Interviewer: The target is a Knr4/Smi1-like domain-containing protein, with this sequence: MRQLRRPHNRLRVMTKAMHQIESILAKNEKYRLDEPIPPESEMDQVELALKAELKGWYRDFVRLGGLNDLRFSAEILAPQELLENQIYVKSRAYIAFASNGCGDLFCWSVGESPEIFLWDHETNRFTEDAPDFISWLERNRF

The starting minibinder has this sequence: GKTIEELEQILRRLYRQLKFVIKRMKQPADLGDPDLMQVWQDIYERAVAEIEKYKEMLREAKERQ

Modelled complex:
Amino acid sequence: MRQLRRPHNRLRVMTKAMHQIESILAKNEKYRLDEPIPPESEMDQVELALKAELKGWYRDFVRLGGLNDLRFSAEILAPQELLENQIYVKSRAYIAFASNGCGDLFCWSVGESPEIFLWDHETNRFTEDAPDFISWLERNRF
Amino acid sequence: GKTIEELEQILRRLYRQLKFVIKRMKQPADLGDPDLMQVWQDIYERAVAEIEKYKEMLREAKERQ
């Protein structure tokens, strides 16, 4: 049912989120890997396996080649890596999408909330880390 | 406290994340930019410290077994 209400895809209009993400991504190819962008079908398969929708901003980040951007101080996870890291989060309310390189995972909450959370690997606690993905991206940009 | 299995799982994740950090420290763009390298160096040092902490916890847990 929910797929029947989606707009037609015959018009590729950049969303506000896509504009914001694009303005943050590195323009200089020196700071961008030349790796294939994961296809939409791979993200669809990951949604099925997670039994949860991916955030629209995560799909937009991937579509824009954000996984190839070298100028973030966090490891932003590719679609298959979402599945690999979900086993650590021990909650169905959060999906991990990035790591801090030191054992912790950044997560979004399932549902409509825009906040980004940090899962602490020592305590298994979630704390709000940023009010939304754009704020999170800008803070992890160097 | 954490079980031996839990400690081993944490260490596997820490080593996986350290592998990513090292890969970033080897990028040509980072090697030519001291500020970018410092960001990854700081992360690397924290990651290594975390690994050493959990290795000690695992050793102690195995000794109590």
């Amino acid at each position: 049912m929910r797929q029947l209400r989606r707009p037609h895809n015959r018009l590729r209009v950049m969303t506000k989120a896509m504009h914001q993400i694009e303005s943050i991504l590195a323009k200089n190819e020196k700071y961008r890997l030349d790796e294939p962008i994961p296809p939409e079908s791979e993200m669809d398969q990951v949604e099925l396996a997670l039994k949860a929708e991916l955030k629209g901003w995560y799909r937009d980040f991937v579509r824009l080649g954000g996984l190839n951007d070298l100028r973030f101080s966090a490891e932003i996870l590719a679609p298959q890596e979402l599945l690999e890291n979900q086993i650590y989060v021990k909650s169905r309310a959060y999906i991990a999408f990035a790591s801090n390189g030191c054992g912790d995972l950044f997560c979004w909450s399932v549902g409509e909330s825009p906040e980004i959370f940090l899962w602490d690997h020592e305590t298994n606690r979630f704390t709000e880390d940023a009010p939304d993905f754009i704020s999170w991206l800008e803070r992890n940009r160097f | 406290g954490k079980t031996i299995e839990e400690l081993e799982q944490i260490l596997r994740r820490l080593y996986r994340q350290l592998k990513f950090v090292i890969k970033r420290m080897k990028q040509p763009a980072d090697l030519g930019d001291p500020d970018l390298m410092q960001v990854w160096q700081d992360i690397y040092e924290r990651a290594v410290a975390e690994i050493e902490k959990y290795k000690e916890m695992l050793r102690e847990a195995k000794e109590r077994q």

None of these binders has been made or tested, so every structure and outcome is a prediction.

The first trial is W40H. The binder's Trp40, in helix 2, rests against the target's Ser73 and Phe142. Which binds more strongly, the variant or the starting design that serves as our template?

Designer: The template, by a wide predicted margin. With histidine, the binder has no reliable placement on the target. The smaller, more polar ring probably cannot cover the surface that tryptophan does.

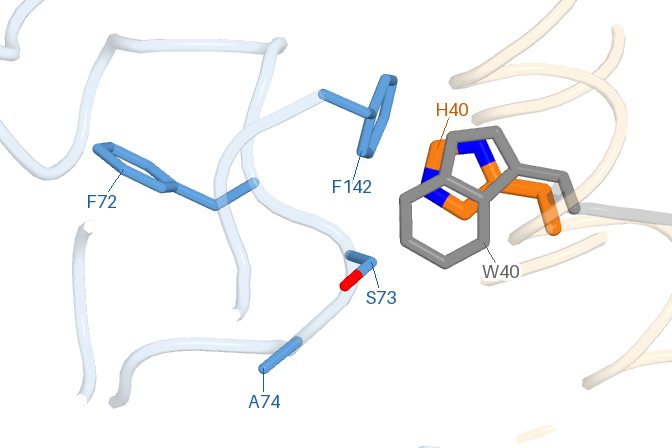
W40H laid onto the template's pose, with the old side chain gray, the new one orange, and target residues Phe72, Ser73, Ala74 and Phe142 blue. These views use one predicted model apiece and draw its polar contacts as dashes; the text follows the consensus of the predictions, so the two can differ.

Interviewer: The binder's Ile10, in helix 1, only grazes the target's His121. Is I10Y predicted to strengthen or weaken binding?

Designer: To weaken it greatly, so isoleucine stays. No convincing bound structure emerges. Losing such a light contact hardly explains that, but tyrosine may be too bulky for the space.

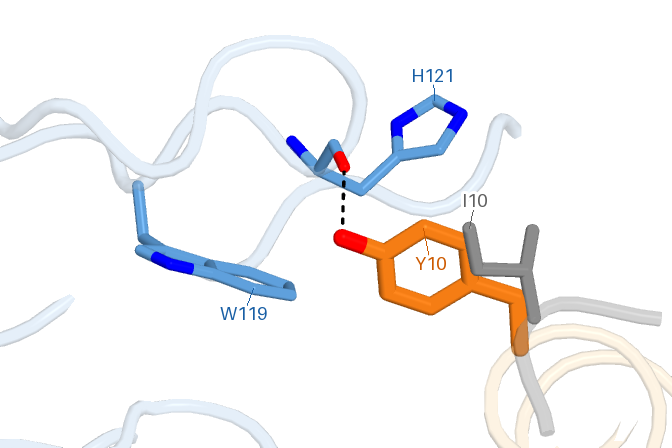
I10Y beside the target's Trp119 and His121.

Interviewer: Glu6, in the binder's first helix, has no lasting contact with the target. If I introduce E6R, does binding go down?

Designer: Yes, predicted binding drops sharply, and the edit is left out. Arginine finds no steady partner either, and the binder's Lys2 loses its hydrogen bond to the backbone of the target's Glu122. Reversing the charge may unsettle this end of the binder, though the contacts hardly account for so large an effect.

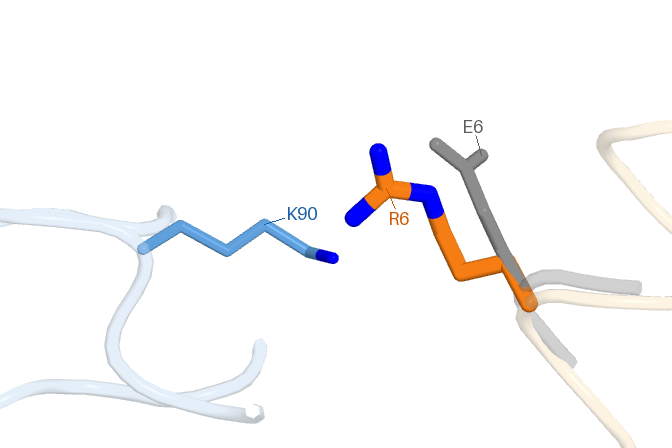
E6R with the target's Lys90.

Interviewer: The binder's Arg46, in helix 2, lies against the target's Cys102. Is my colleague right that R46Y binds more poorly than the template?

Designer: Yes, far more poorly in the prediction, so arginine remains. The variant's position is too uncertain to read contacts from. A rigid ring may not fit where a flexible side chain does.

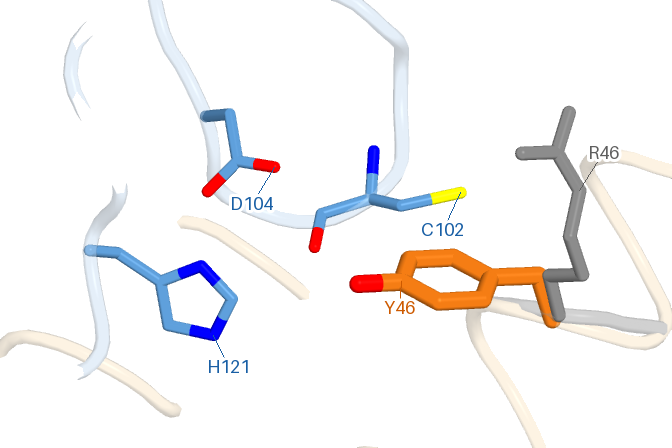
R46Y laid onto the template's pose, with the target's Cys102, Asp104 and His121.

Interviewer: Leu14, in the binder's first helix, sits on Cys102 and Gly103 in a target loop. How does L14S rank against the template?

Designer: The template is predicted to bind much more strongly, and we keep it. The variant has no dependable binding mode. Serine is small and polar, so it presumably gives up the nonpolar cover that leucine provides for this loop.

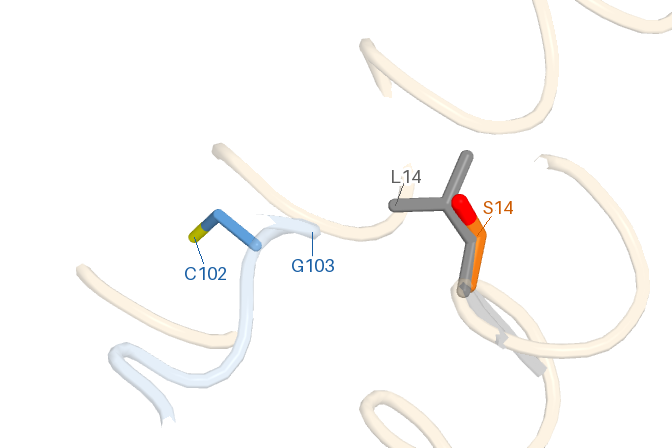
L14S laid onto the template's pose, with the target's Cys102 and Gly103.

Interviewer: The binder's Tyr54, in helix 2, leans on the target's His121. Should Y54L strengthen or weaken binding?

Designer: It is predicted to weaken it severely, so tyrosine stays. The complex cannot be modelled with confidence. I suspect that the target's histidine is better matched by a flat aromatic ring than by a shorter, branched side chain.

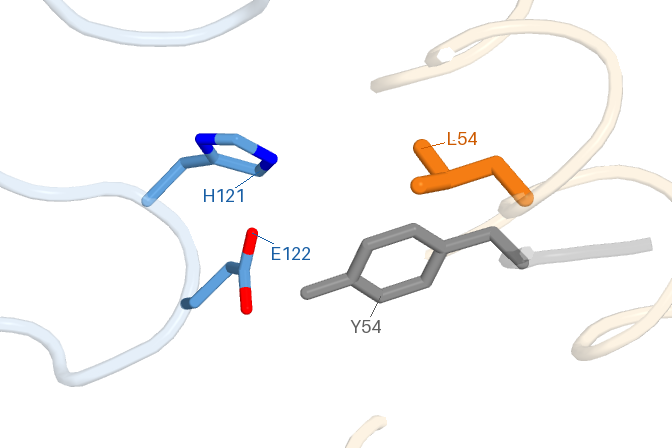
Y54L near the target's His121 and Glu122.

Interviewer: The binder's Gln9, in helix 1, touches Tyr88 on a target helix. With Q9L, does binding go down?

Designer: No, predicted binding goes up, and Q9L enters the template. Leucine meets the same tyrosine. Elsewhere, the binder's Gln17 gains a hydrogen bond to the backbone of the target's Gly101, and the binder's Ile43 settles against that glycine. Leucine suits both a helix and an aromatic neighbour, so it may help seat the binder.

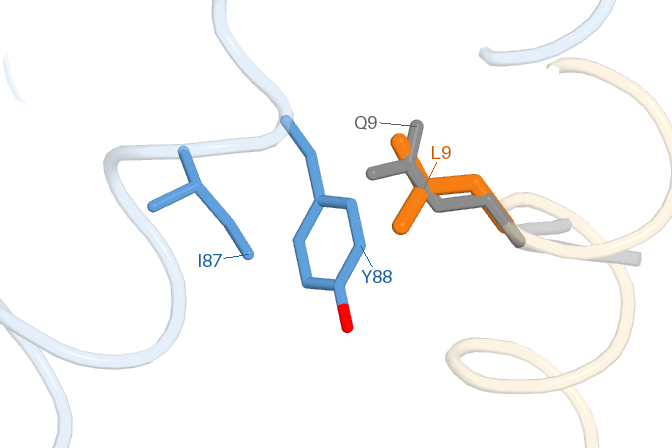
Q9L beside the target's Ile87 and Tyr88.

Interviewer: Pro28, at the end of the binder's first helix, makes no consistent target contact. My colleague expects P28I to bind more poorly than the template. Do you agree?

Designer: No, it is predicted to bind more strongly, and it is carried forward with Q9L. Isoleucine reaches the target's Leu70. Nearby, the binder's Gln27 and Asp33 gain packing against the target's Leu33 and Tyr31, respectively, and the backbone of the binder's Leu31 hydrogen-bonds to the target's Lys30.

There are losses too: the binder's Leu9 leaves the target's Tyr88, and the binder's Arg16 loses a salt bridge to the target's Glu81. The new hydrophobic contact probably helps outweigh them, and removing proline may also relax the end of the helix.

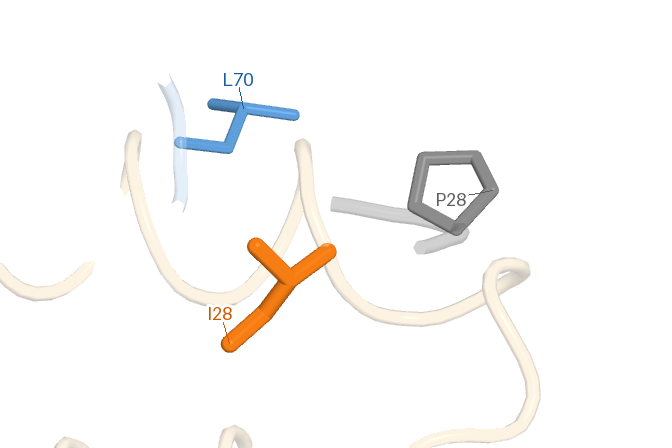
P28I with the target's Leu70.

Interviewer: Lys2, in the binder's opening loop, lies against the target's Glu122 and hydrogen-bonds to its backbone. Which binds more strongly, K2R or the template?

Designer: Neither; they look equivalent in the prediction, so lysine stays. Arginine keeps the hydrogen bond, though not the packing. Either long, positive side chain seems able to serve here.

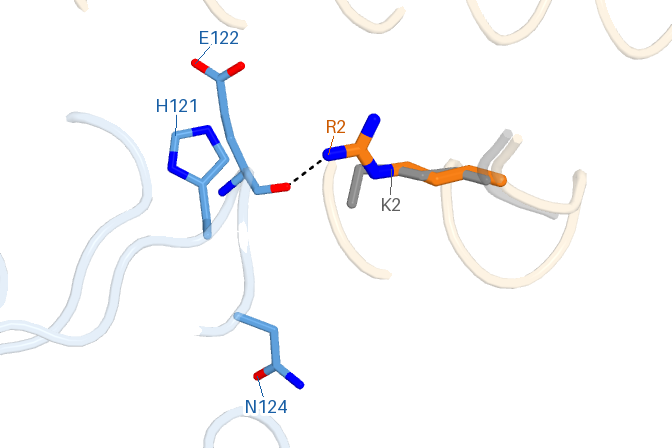
K2R near the target's His121, Glu122 and Asn124.

Interviewer: Leu31, in the loop between the binder's helices, touches the target's Lys30 and Tyr31, besides making that backbone hydrogen bond. Does L31I strengthen or weaken binding?

Designer: Neither; predicted binding stays about the same, and the template is unchanged. Isoleucine touches both residues but loses the hydrogen bond, while the binder's Leu9 returns to the target's Tyr88. Keeping the packing may be enough.

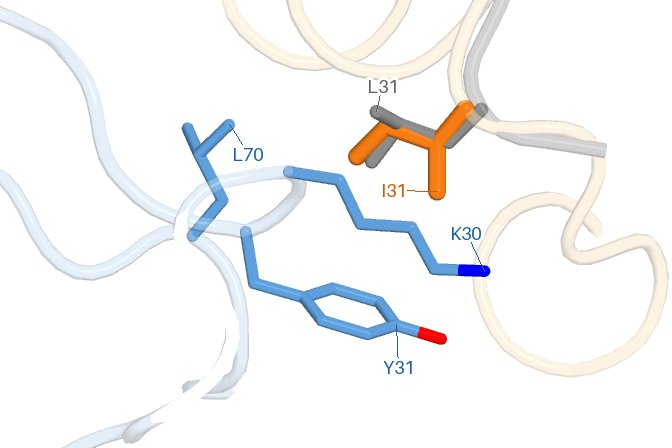
L31I with the target's Lys30, Tyr31 and Leu70.

Interviewer: The binder's Arg12, in helix 1, just brushes the target's Tyr88. If I introduce R12D, does binding fall?

Designer: No, it is expected to hold steady, and the edit is not adopted. Aspartate hydrogen-bonds to that tyrosine, and the binder's Leu9 regains contact with it. A hydrogen bond at the edge of an interface may add little, since it replaces bonds to water.

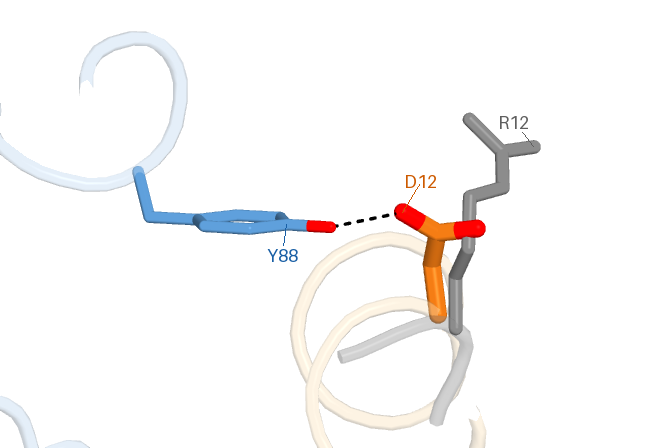
R12D beside the target's Tyr88.

Interviewer: The binder's Gln17, in helix 1, nestles against the target's Ser99, Gly101 and Gly103, and hydrogen-bonds to the target backbone at Gly101, Cys102 and Gly103. Is Q17H a poorer binder, as my colleague thinks?

Designer: Yes, it is predicted to be far poorer, so glutamine remains. Histidine touches the target's Glu75 and Gly101 but makes none of those hydrogen bonds. Among other shifts, the binder's Leu14 loses the target's Gly103, and the binder's Lys2 loses its bond to the target's Glu122. Either the missing bonds or the ring's awkward shape could be responsible.

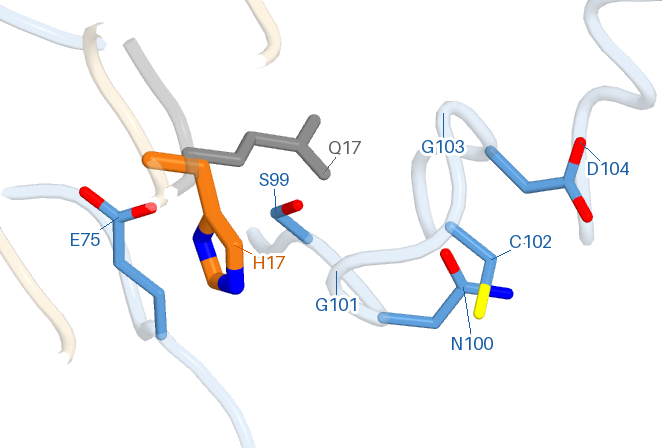
Q17H with the target's Glu75 and the stretch from Ser99 to Asp104.

Interviewer: Q17A replaces that same glutamine against the target's loop. How does it rank against the template?

Designer: They look equivalent in predicted binding, and the template stands. Alanine touches only the target's Gly101, while the binder's Arg13 takes over from its Leu14 in packing against the target's Gly103. Alanine also lacks the hydrogen bonds, so histidine's problem is more likely its fit.

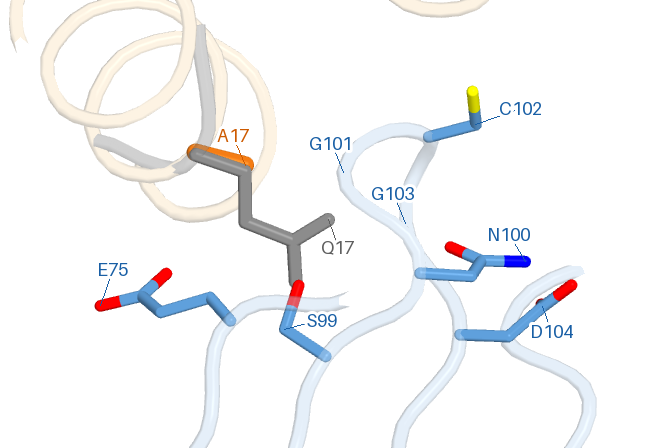
Q17A with the target's Glu75 and the stretch from Ser99 to Asp104.

Interviewer: The binder's Arg13, in helix 1, lies against the target's Tyr88 and Trp119 and hydrogen-bonds to the target backbone at Gly103. Is R13L predicted to strengthen or weaken binding?

Designer: To strengthen it, so R13L joins Q9L and P28I in the template. Leucine gives up the hydrogen bond, keeps both aromatic contacts and adds the target's Leu105. The binder's Leu9 again meets the target's Tyr88, and the binder's Gln17 gains a hydrogen bond to the backbone of the target's Asp104. This largely nonpolar patch probably accepts leucine more readily than a charged group that must shed water.

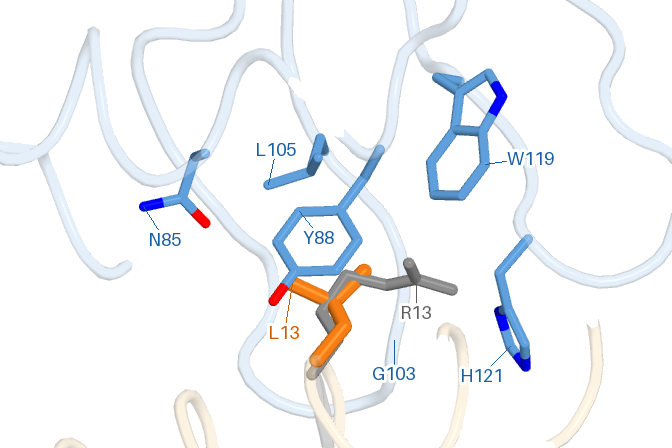
R13L among the target's Tyr88, Gly103, Leu105 and Trp119.

Interviewer: The binder's Gln17 now bonds to the target backbone from Gly101 through Asp104. If I introduce Q17S, does binding go down?

Designer: No, it holds steady in the prediction, and we keep glutamine. Serine retains only a contact with the target's Gly101, while the binder's Ile10 and Leu13 pick up the target's His121 and Gly103, respectively. As with alanine, a small residue seems to fit, and the hydrogen bonds look dispensable.

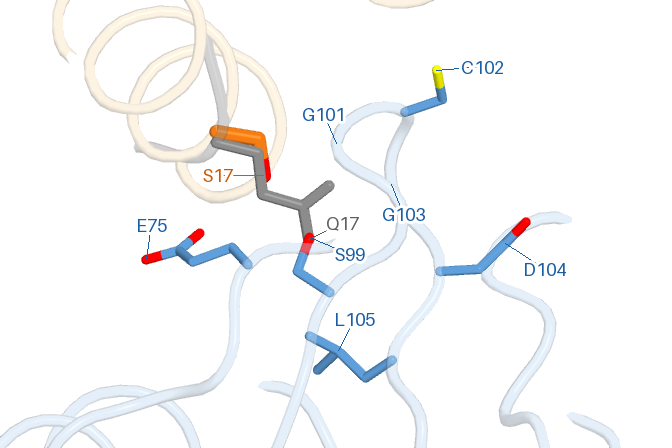
Q17S near the target's Ser99, Gly101, Cys102, Gly103 and Asp104.

Interviewer: The binder's Leu9 rests on the target's Tyr88. My colleague thinks L9K binds more poorly. What is your opinion?

Designer: Predicted binding is comparable, and leucine stays. Lysine still lies against the tyrosine and adds a hydrogen bond to the backbone of the target's Ile87, although the binder's Leu13 loses the target's Leu105. Lysine's long carbon chain may offer the ring a nonpolar surface as leucine does, and more of it than glutamine.

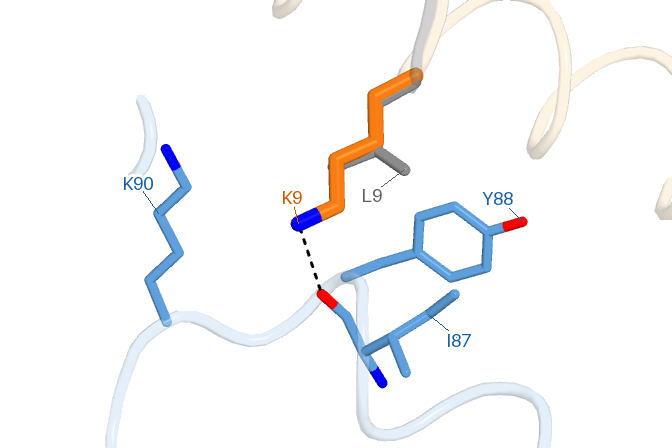
L9K with the target's Ile87, Tyr88 and Lys90.

Interviewer: In the current template, the binder's Arg16, in helix 1, forms a salt bridge with the target's Glu84. Which is stronger, R16E or the template?

Designer: Neither is predicted to have the edge, so the edit is set aside. Glutamate loses the salt bridge and hydrogen-bonds to the target's Tyr88, as does the binder's Arg12. The binder's Ile10 also gains contact with the target's His121. These contacts may compensate, or the bridge may be worth little.

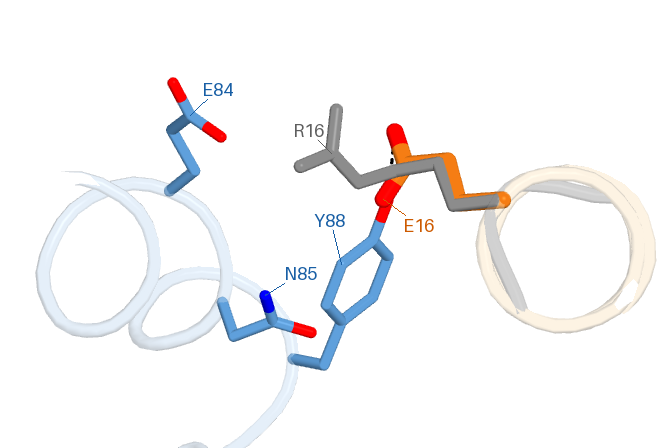
R16E near the target's Glu84, Asn85 and Tyr88.

Interviewer: R16K replaces the same salt-bridging arginine while keeping its charge. Does that strengthen or weaken binding?

Designer: Neither; computed binding is about the same, and arginine remains. Lysine makes no bridge and only skims the target's Asn85 and Tyr88, while the binder's Ile10 again meets the target's His121. Together with R16E, this suggests that the salt bridge contributes little.

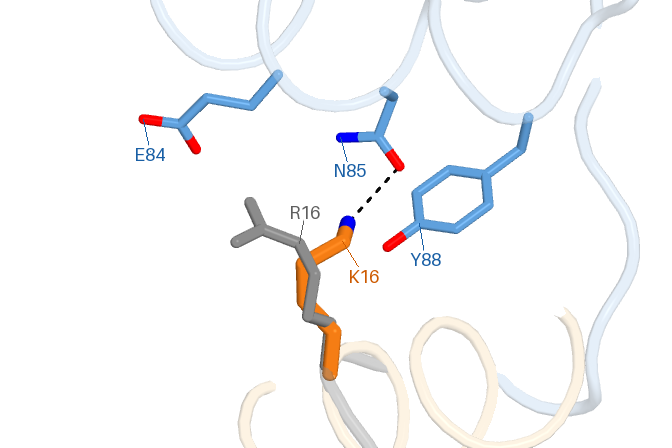
R16K near the target's Glu84, Asn85 and Tyr88.

Interviewer: The binder's Asp35, early in helix 2, touches the target's Phe142. Does binding drop with D35I?

Designer: No, it is predicted to hold steady, and the template is unchanged. Isoleucine contacts that phenylalanine, but the binder's Leu36 no longer does, so one hydrophobic contact may simply replace another. The binder's Ile10 also gains the target's His121.

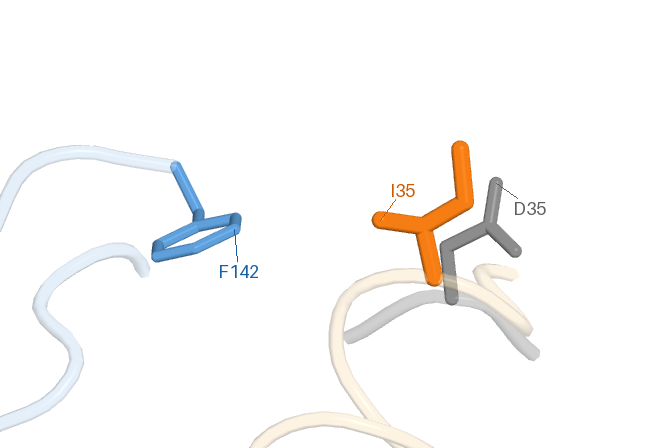
D35I beside the target's Phe142.

Interviewer: Which design ranks best overall?

Designer: The template carrying Q9L, R13L and P28I. It is predicted to bind far better than the starting design, and its interface is modelled with confidence. Its sequence is: GKTIEELELILRLLYRQLKFVIKRMKQIADLGDPDLMQVWQDIYERAVAEIEKYKEMLREAKERQ

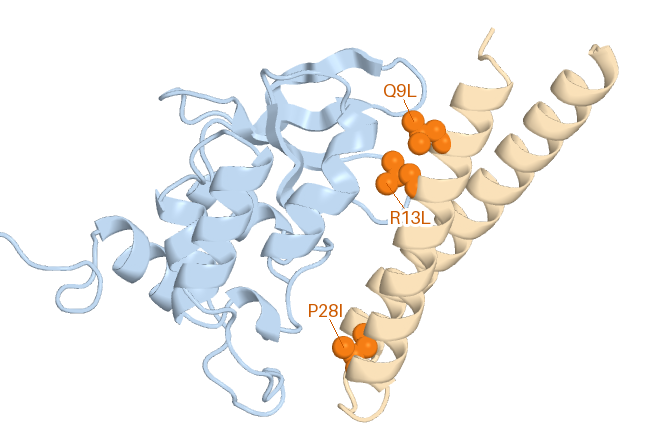
The whole final complex, with the target pale blue, the binder pale orange, and the side chains changed by Q9L, R13L and P28I as orange spheres.

Interviewer: What does this target want from a binder?

Designer: The predictions favor nonpolar side chains on two target patches. At the target's Tyr88, Leu105 and Trp119, they favor leucine at binder position 13, supported by leucine or lysine at position 9. At the target's Leu70, they favor isoleucine over proline at binder position 28.

They also favor keeping the binder's Leu14 on the target's Cys102 and Gly103, and its large aromatics in place: Trp40 on the target's Ser73 and Ala74, and Tyr54 on the target's His121. The binder's Glu6, Ile10 and Arg46 are worth keeping too, although their contacts do not show why. Each of these six positions is judged on a single replacement, so the specific things to avoid are L14S, W40H, Y54L, E6R, I10Y and R46Y.

Facing the target's loop around Gly101, binder position 17 can hold glutamine, alanine or serine, but histidine is best avoided. Binder positions 2, 12, 16, 31 and 35 tolerate the edits tried, including charge reversals at 12 and 16. Overall, the predictions favor well-fitted nonpolar and aromatic packing over extra hydrogen bonds or salt bridges.